The target is an SMI1/KNR4 family protein from Gammaproteobacteria.

Target sequence: MNILQNLNSKLKIETSESAASSDAINILKQFSKIELPFDYCEIVSEMTEIEILVDNDRYFRIWSPDGCIEMNEAYQIQHYIPCSLAIGDDEGGSALIIMIGNKGFGLYKVDFGDLGFDDAEFISSSLRSLLVDGVGLEKI

Starting nanobody, numbered sequentially along the chain: QVQLQESGGGLVQAGGSLRLSCAASGSVTNINVMGWYRQAPGKQREFVAISLTRSTYYAGSVKGRFTISRDNAKNTVYLQMNSLEPEDTAVYYCNVYYDLEHYWGQGTQVTVSA

Here is the predicted structure of the unmutated complex.
Amino acid sequence: MNILQNLNSKLKIETSESAASSDAINILKQFSKIELPFDYCEIVSEMTEIEILVDNDRYFRIWSPDGCIEMNEAYQIQHYIPCSLAIGDDEGGSALIIMIGNKGFGLYKVDFGDLGFDDAEFISSSLRSLLVDGVGLEKI
Amino acid sequence: QVQLQESGGGLVQAGGSLRLSCAASGSVTNINVMGWYRQAPGKQREFVAISLTRSTYYAGSVKGRFTISRDNAKNTVYLQMNSLEPEDTAVYYCNVYYDLEHYWGQGTQVTVSA
């Protein structure tokens, strides 16, 4: 059973866009300084720009491959965190970034206005851990 | 190097509309990101909206009511604020990300009365 079919009960998909093509995913793979997590690829193969409501009071979004490229380039994320890839945002001014931080490899939250390795808040070990198991949802 | 001038704030009744604008000046070409943040008294500054080259992103609290746009020829970003609520009362700050730096305006007060 896949991630989007087994979302944690605290999560509701509010809006989304069409699935990414394999070409779009491959272009992101070539852009990325890290190997794309299988979880991200699985998700965007079904739908993209996914807006998710958490506990009926908070939002976050998982970007399409094209959205990832545009946002990572626009904010020059890899300048501040070289081995990273931002793949979403909290709709509150923070990026959700796949990186190695003080708690190891995982998903971290960093304010767009204060980008840096030392300011990253660990959210969860993976998108599956966050979206299915609900680990880290309180940090969104 | 980059100076920001906001305008368009003011007092409006709930349900009303305002349009903010912010012009960037100085030695600037091809600004990466232009956007808006806001700060209510006693609260942290919060994200409102940003405009990239092709995409826009909004805070959940303003989605559907606010529209960001930009005129790259004038280095100007706009925020059309519709269906205003008292909770939108804040100082609104223009933000520009350019050449690895964030630039901030002085802010413009928006007050929404019940």
């Amino acid at each position: 059973m896949n991630i989007l079919q087994n979302l944690n009960s605290k999560l509701k998909i509010e809006t989304s866009e069409s699935a990414a093509s394999s070409d779009a995913i491959n272009i992101l793979k070539q852009f990325s300084k890290i190997e794309l997590p299988f979880d991200y690829c699985e998700i965007v193969s079904e739908m993209t720009e996914i807006e998710i409501l958490v506990d009926n009071d908070r939002y976050f979004r998982i970007w399409s491959p094209d959205g990832c490229i545009e946002m990572n380039e626009a904010y020059q994320i890899q300048h501040y965190i070289p081995c990273s890839l931002a793949i979403g945002d909290d709709e509150g001014g923070s990026a959700l970034i796949i990186m190695i931080g003080n708690k190891g490899f995982g998903l971290y939250k960093v304010d767009f206005g204060d980008l840096g390795f030392d300011d990253a808040e660990f959210i969860s070990s993976s998108l599956r851990s966050l979206l299915v198991d609900g680990v880290g949802l309180e940090k969104i | 190097q980059v100076q920001l001038q906001e305008s368009g704030g003011g007092l409006v009744q709930a349900g009303g509309s305002l349009r903010l604008s912010c012009a960037a000046s100085g030695s600037v070409t091809n600004i990466n990101v232009m956007g808006w943040y806001r700060q209510a008294p006693g609260k942290q500054r919060e994200f409102v909206a940003i405009s990239l080259t092709r995409s826009t992103y909004y805070a959940g609290s303003v989605k559907g009511r606010f529209t960001i746009s930009r005129d790259n020829a004038k280095n100007t970003v706009y925020l059309q604020m519709n269906s205003l609520e008292p909770e939108d009362t804040a100082v609104y700050y223009c933000n520009v990300y350019y050449d690895l730096e964030h630039y901030w305006g002085q802010g413009t007060q928006v007050t929404v009365s019940a």

All structures and binding changes here are computed predictions, not measurements.

Q: Does binding survive the nanobody mutations N32D/A59V intact?

A: No, it is predicted to weaken. In the starting design, N32 in CDR1 hydrogen-bonds to the backbone of target A74, while A59 in CDR2 only grazes target E91. Aspartate lacks asparagine's hydrogen-bond donor, which may matter, but the variant has no reliable pose and either mutation could be responsible.

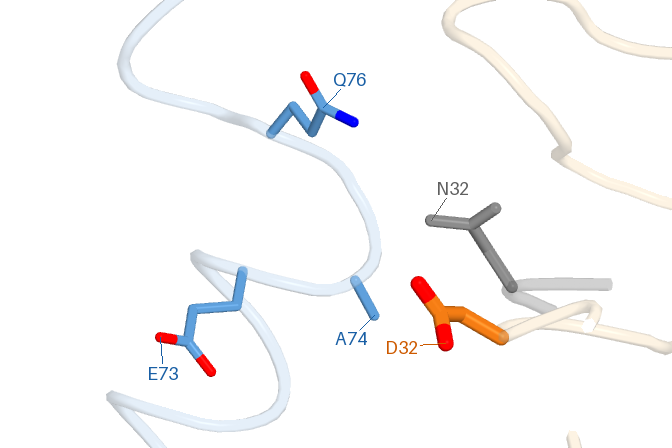
N32D near target E73, A74 and Q76, with the old side chain gray, the new one orange and target residues blue. Throughout, dashed lines are the polar contacts of just the one model drawn; the text follows the consensus of the predictions, so the two can differ.

Q: Should L52I/R54G be avoided?

A: Yes, predicted binding drops sharply. In CDR2, L52 rests against target E70, M71 and A74, and R54 forms a salt bridge and a backbone hydrogen bond with E70. Isoleucine branches closer to the backbone and glycine loosens the loop, but with no dependable pose, the cause stays open.

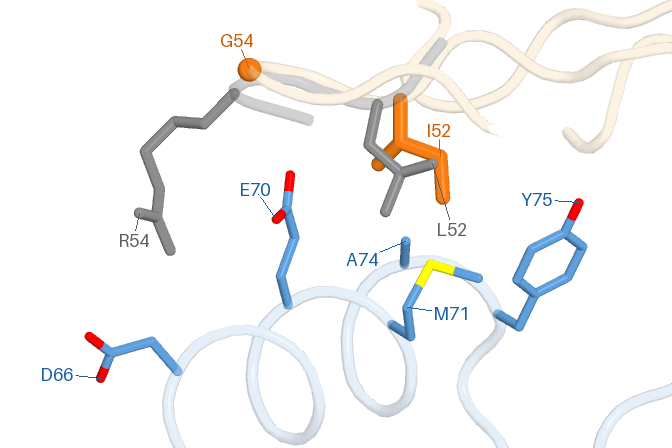
L52I/R54G beside target E70, M71, A74 and Y75.

Q: Is V33I/S55A an upgrade?

A: No, the model makes it a large downgrade, with no clear placement on the target. V33 in CDR1 nestles against target A74 and Y75, where isoleucine could be a tight fit. S55 in CDR2 hydrogen-bonds to target E70 through both backbone and side chain, and alanine lacks the hydroxyl.

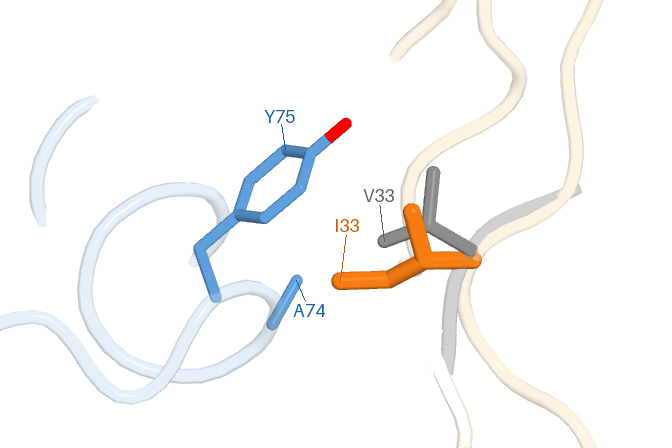
V33I overlaid on the earlier pose, beside target A74 and Y75.

Q: Should L52F/T53H go into the affinity-maturation round?

A: No, it is expected to undermine binding badly. Two rings replace L52, which lies on the target helix, and its neighbor T53, whose backbone hydrogen-bonds to target E70. Crowding is plausible, though the predicted complex is too uncertain to show it.

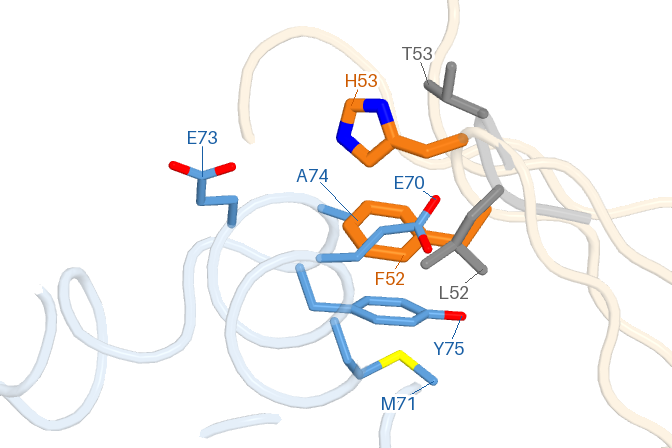
L52F/T53H overlaid on the earlier pose, near target E70, M71 and A74.

Q: Would R54G/Y57V be preferred over the best design so far?

A: No, the starting design is predicted to bind far better. Y57 in CDR2 reaches target R61, W63 and M71, a span that valine is probably too short to cover. Glycine also removes R54's side chain from target E70. No trustworthy pose emerges, and the two effects cannot be separated.

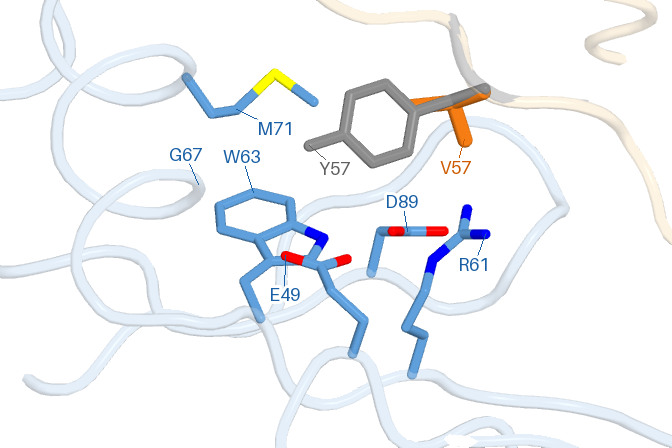
Y57V overlaid on the earlier pose, near target R61, W63 and M71.

Q: Does binding survive Y57W/A59G intact?

A: No, it weakens greatly in the model, which cannot place the variant with confidence. Tryptophan's broad double ring may not fit where Y57 meets target W63 and M71. A59 has little contact to lose, but glycine there could make the backbone more flexible.

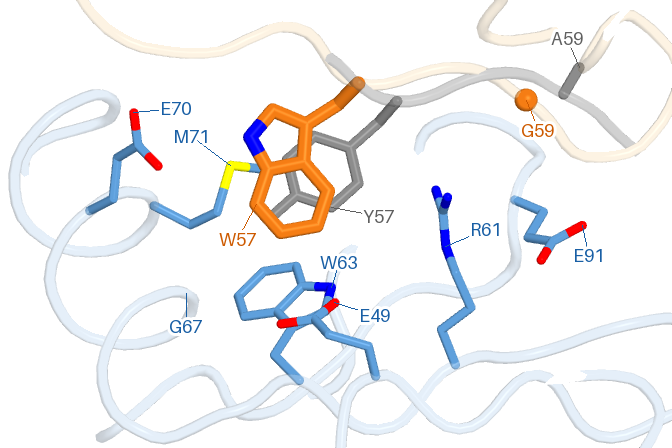
Y57W/A59G near target R61, W63, M71 and E91.

Q: Should L52Y be avoided?

A: Yes, predicted binding falls steeply. This single mutation is enough to leave the pose uncertain. Leucine's compact, nonpolar side chain sits against target E70, M71 and A74, and the likely inference is that a long, rigid tyrosine matches that helical surface poorly.

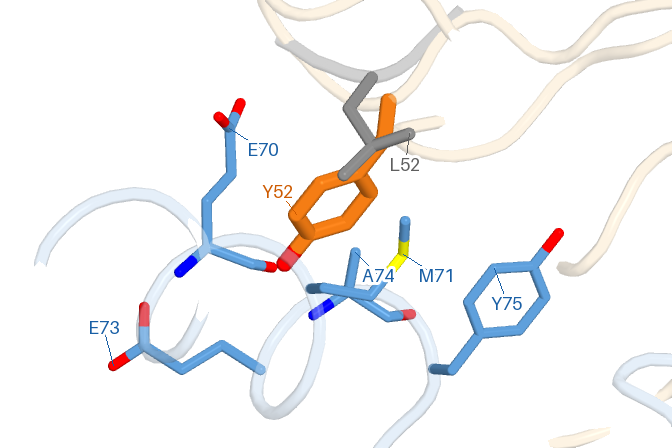
L52Y overlaid on the earlier pose, beside target E70, M71 and A74.

Q: Is I50W/Y97L an upgrade?

A: No, it is a major predicted downgrade, without a reliable pose. I50 in CDR2 contacts target M71 and Y75, and tryptophan needs much more room. Y97 in CDR3 leans on target A74, Y75 and Y80, hydrogen-bonding to Y80 and the backbone of Y75. Leucine has neither its ring nor its hydroxyl. Either change could do the damage.

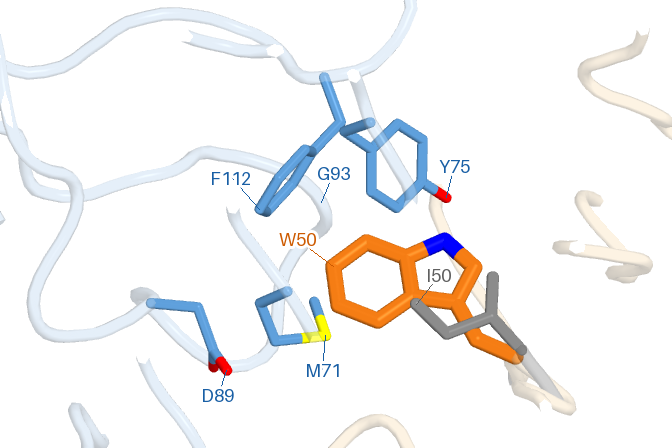
I50W near target M71, Y75 and F112.

Q: Should R54K/Y57F go into the affinity-maturation round?

A: No, it seems to undermine predicted binding. Lysine keeps the positive charge facing target E70, and phenylalanine keeps the ring that meets target R61, W63 and M71. Even so, the pose becomes uncertain, and the old contacts offer no clear explanation.

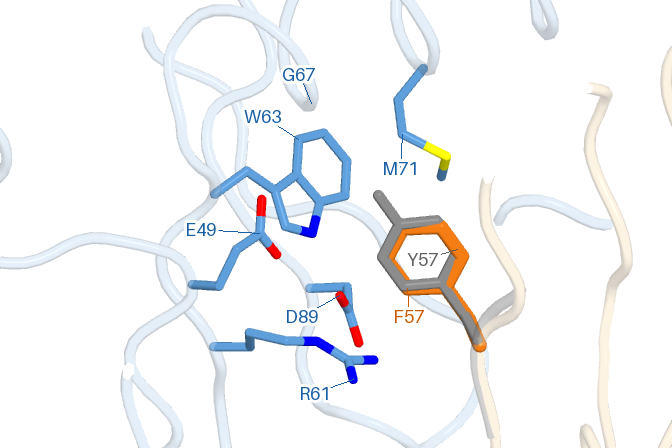
Y57F near target R61, W63 and M71.

Q: Would L52D/S55G be preferred over the best design so far?

A: No, the starting design is expected to bind much better. Aspartate puts a negative charge where leucine touched the target's acidic E70 and nonpolar M71, while glycine removes the serine hydroxyl bonded to E70. Both look costly, although no dependable pose confirms it.

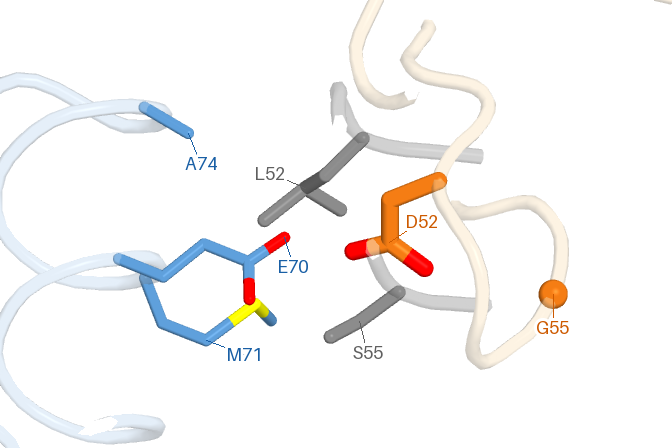
L52D/S55G beside target E70, M71 and A74.

Q: Does binding survive V33L/L52S intact?

A: No, it is predicted to weaken, and the placement is again unclear. The nanobody's V33 and L52 both touch target A74. Enlarging one while making the other small and polar may spoil their shared fit against the helix.

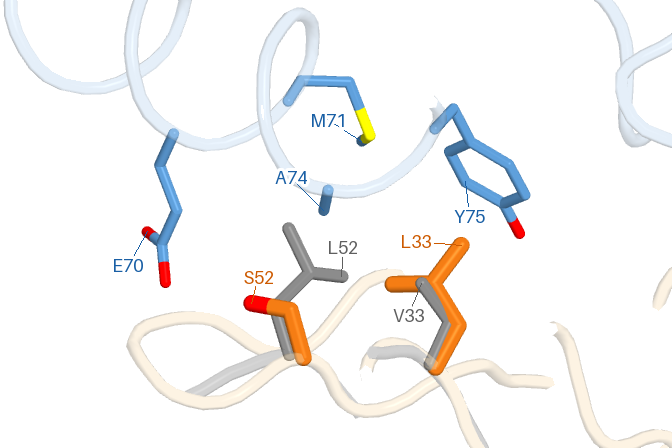
V33L/L52S overlaid on the earlier pose, near target M71, A74 and Y75.

Q: Should Y97E be avoided?

A: Yes, modelled binding drops heavily and no convincing pose remains. Glutamate cannot reproduce the ring's packing against target A74, Y75 and Y80, nor donate a hydrogen bond as the hydroxyl can. A charge among these largely nonpolar neighbors is probably unwelcome too.

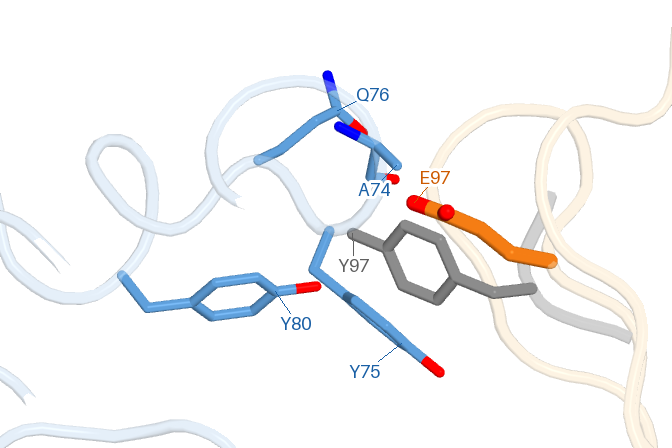
Y97E overlaid on the earlier pose, beside target A74, Y75 and Y80.

Q: Is T53K/Y58K an upgrade?

A: Yes, a predicted upgrade, and it becomes the best design so far. The contacts do little to explain it. In CDR2, K53 only brushes target E70, losing the backbone hydrogen bond that T53 made, and K58 remains as marginal to target R61 and E91 as Y58 was. Added positive charge may suit this acidic surface, but neither lysine is tested alone.

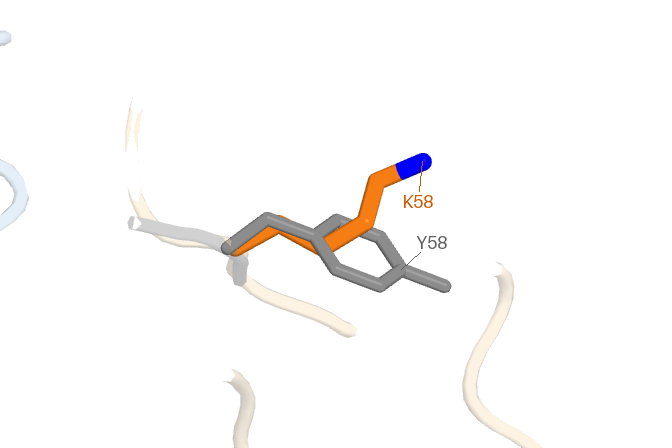
Y58K, with no target residue close enough to be drawn.

Q: Should R54N/D99L go into the affinity-maturation round?

A: Yes, it seems to boost predicted binding, and it joins the two lysines in the best design so far. R54 has already lost its salt bridge in the parent design, and N54 keeps the backbone hydrogen bond and packing with target E70, so arginine appears dispensable. In CDR3, D99 had no steady contact, and L99 just skims target Q76.

Elsewhere, nanobody Y97 gains contact with target L115, while framework F47 loses touch with target E91 and L100 loses its backbone hydrogen bond to target Y80. Removing an aspartate might ease repulsion from the acidic target, but neither mutation can take the credit alone.

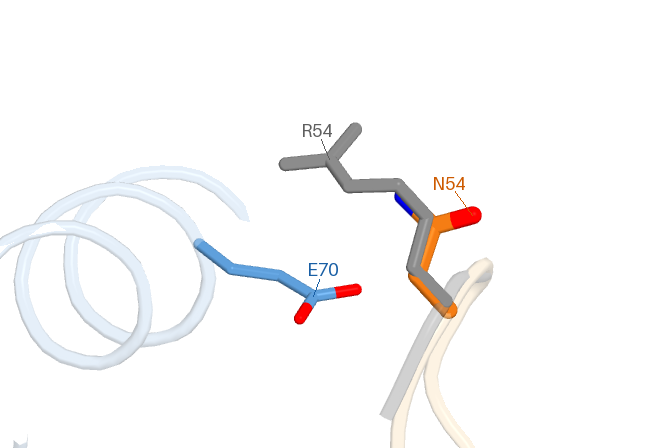
R54N beside target E70.

Q: Would L100M be preferred over the best design so far?

A: No, the version with leucine is predicted to bind far better, so L100 stays. This CDR3 residue rests on target Q76 and H79. Methionine keeps both contacts and adds packing and a backbone hydrogen bond with target Y80, so the contacts do not explain the loss. Its greater flexibility may carry a cost.

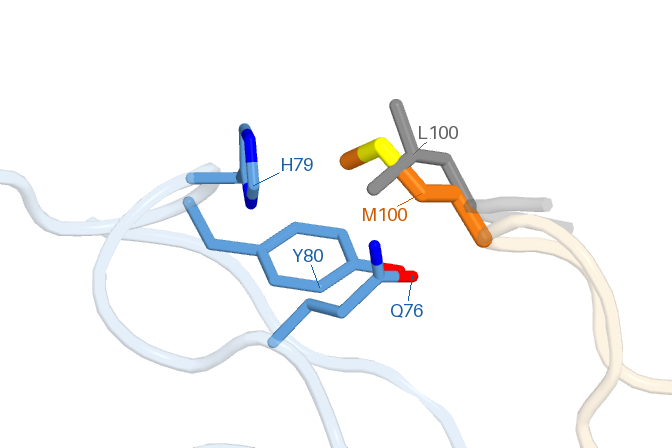
L100M beside target Q76, H79 and Y80.

Q: Does binding survive Y57R intact?

A: Yes, and it is predicted to improve, so the mutation is kept. Like tyrosine, arginine lies against target W63 and M71, but its charged tip also forms a salt bridge with target E49. That pairing probably outweighs the like charge of target R61 nearby, and it is something valine, tryptophan and phenylalanine cannot offer. Nanobody S55 also picks up a backbone hydrogen bond to target E70, while L52 loses contact with target A74.

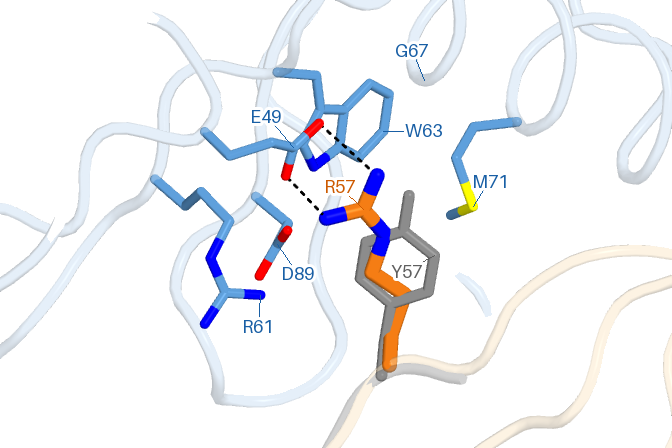
Y57R near target E49, R61, W63 and M71.

The best design overall carries T53K/R54N/Y57R/Y58K/D99L. It has a confidently modelled interface and is predicted to bind far better than the starting nanobody.

Final sequence: QVQLQESGGGLVQAGGSLRLSCAASGSVTNINVMGWYRQAPGKQREFVAISLKNSTRKAGSVKGRFTISRDNAKNTVYLQMNSLEPEDTAVYYCNVYYLLEHYWGQGTQVTVSA

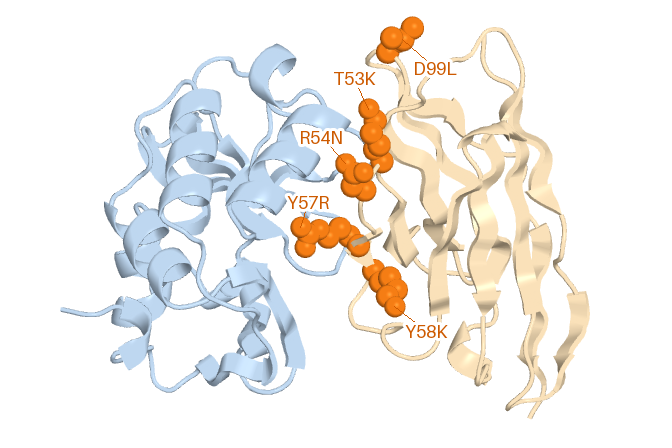
The whole final complex, with the target pale blue, the nanobody pale orange and the side chains that differ from the start as orange spheres.

The predictions favor a binder that covers the target's helical patch around M71, A74 and Y75 with compact nonpolar side chains, here V33, I50 and L52. They also favor tyrosine at nanobody position 97, packing and hydrogen-bonding against target Y75 and Y80, and leucine at 100, against target Q76, H79 and Y80.

Around that patch, the favored contacts are more polar. Target E70 takes hydrogen bonds from the nanobody's S55 and the backbone of N54. Position 57 does best with a long, positive side chain that crosses target W63 and M71 to reach E49. Nanobody N32 bonds to the backbone of target A74, and Y37 and H102 to that of target G113. In the framework, F47 rests on target G92 and G93, G60 bonds to the backbone of E91, and K63 pairs with E51 and E91, although these framework positions go untested.

The clearest changes to avoid are L52Y, Y97E and L100M, each predicted to be very costly on its own. Every design that replaces V33, I50, L52 or S55 fares worse, though mostly with a second mutation sharing the blame. Overall, the predictions favor preserving the nonpolar fit and making the surrounding positions more positive or less acidic.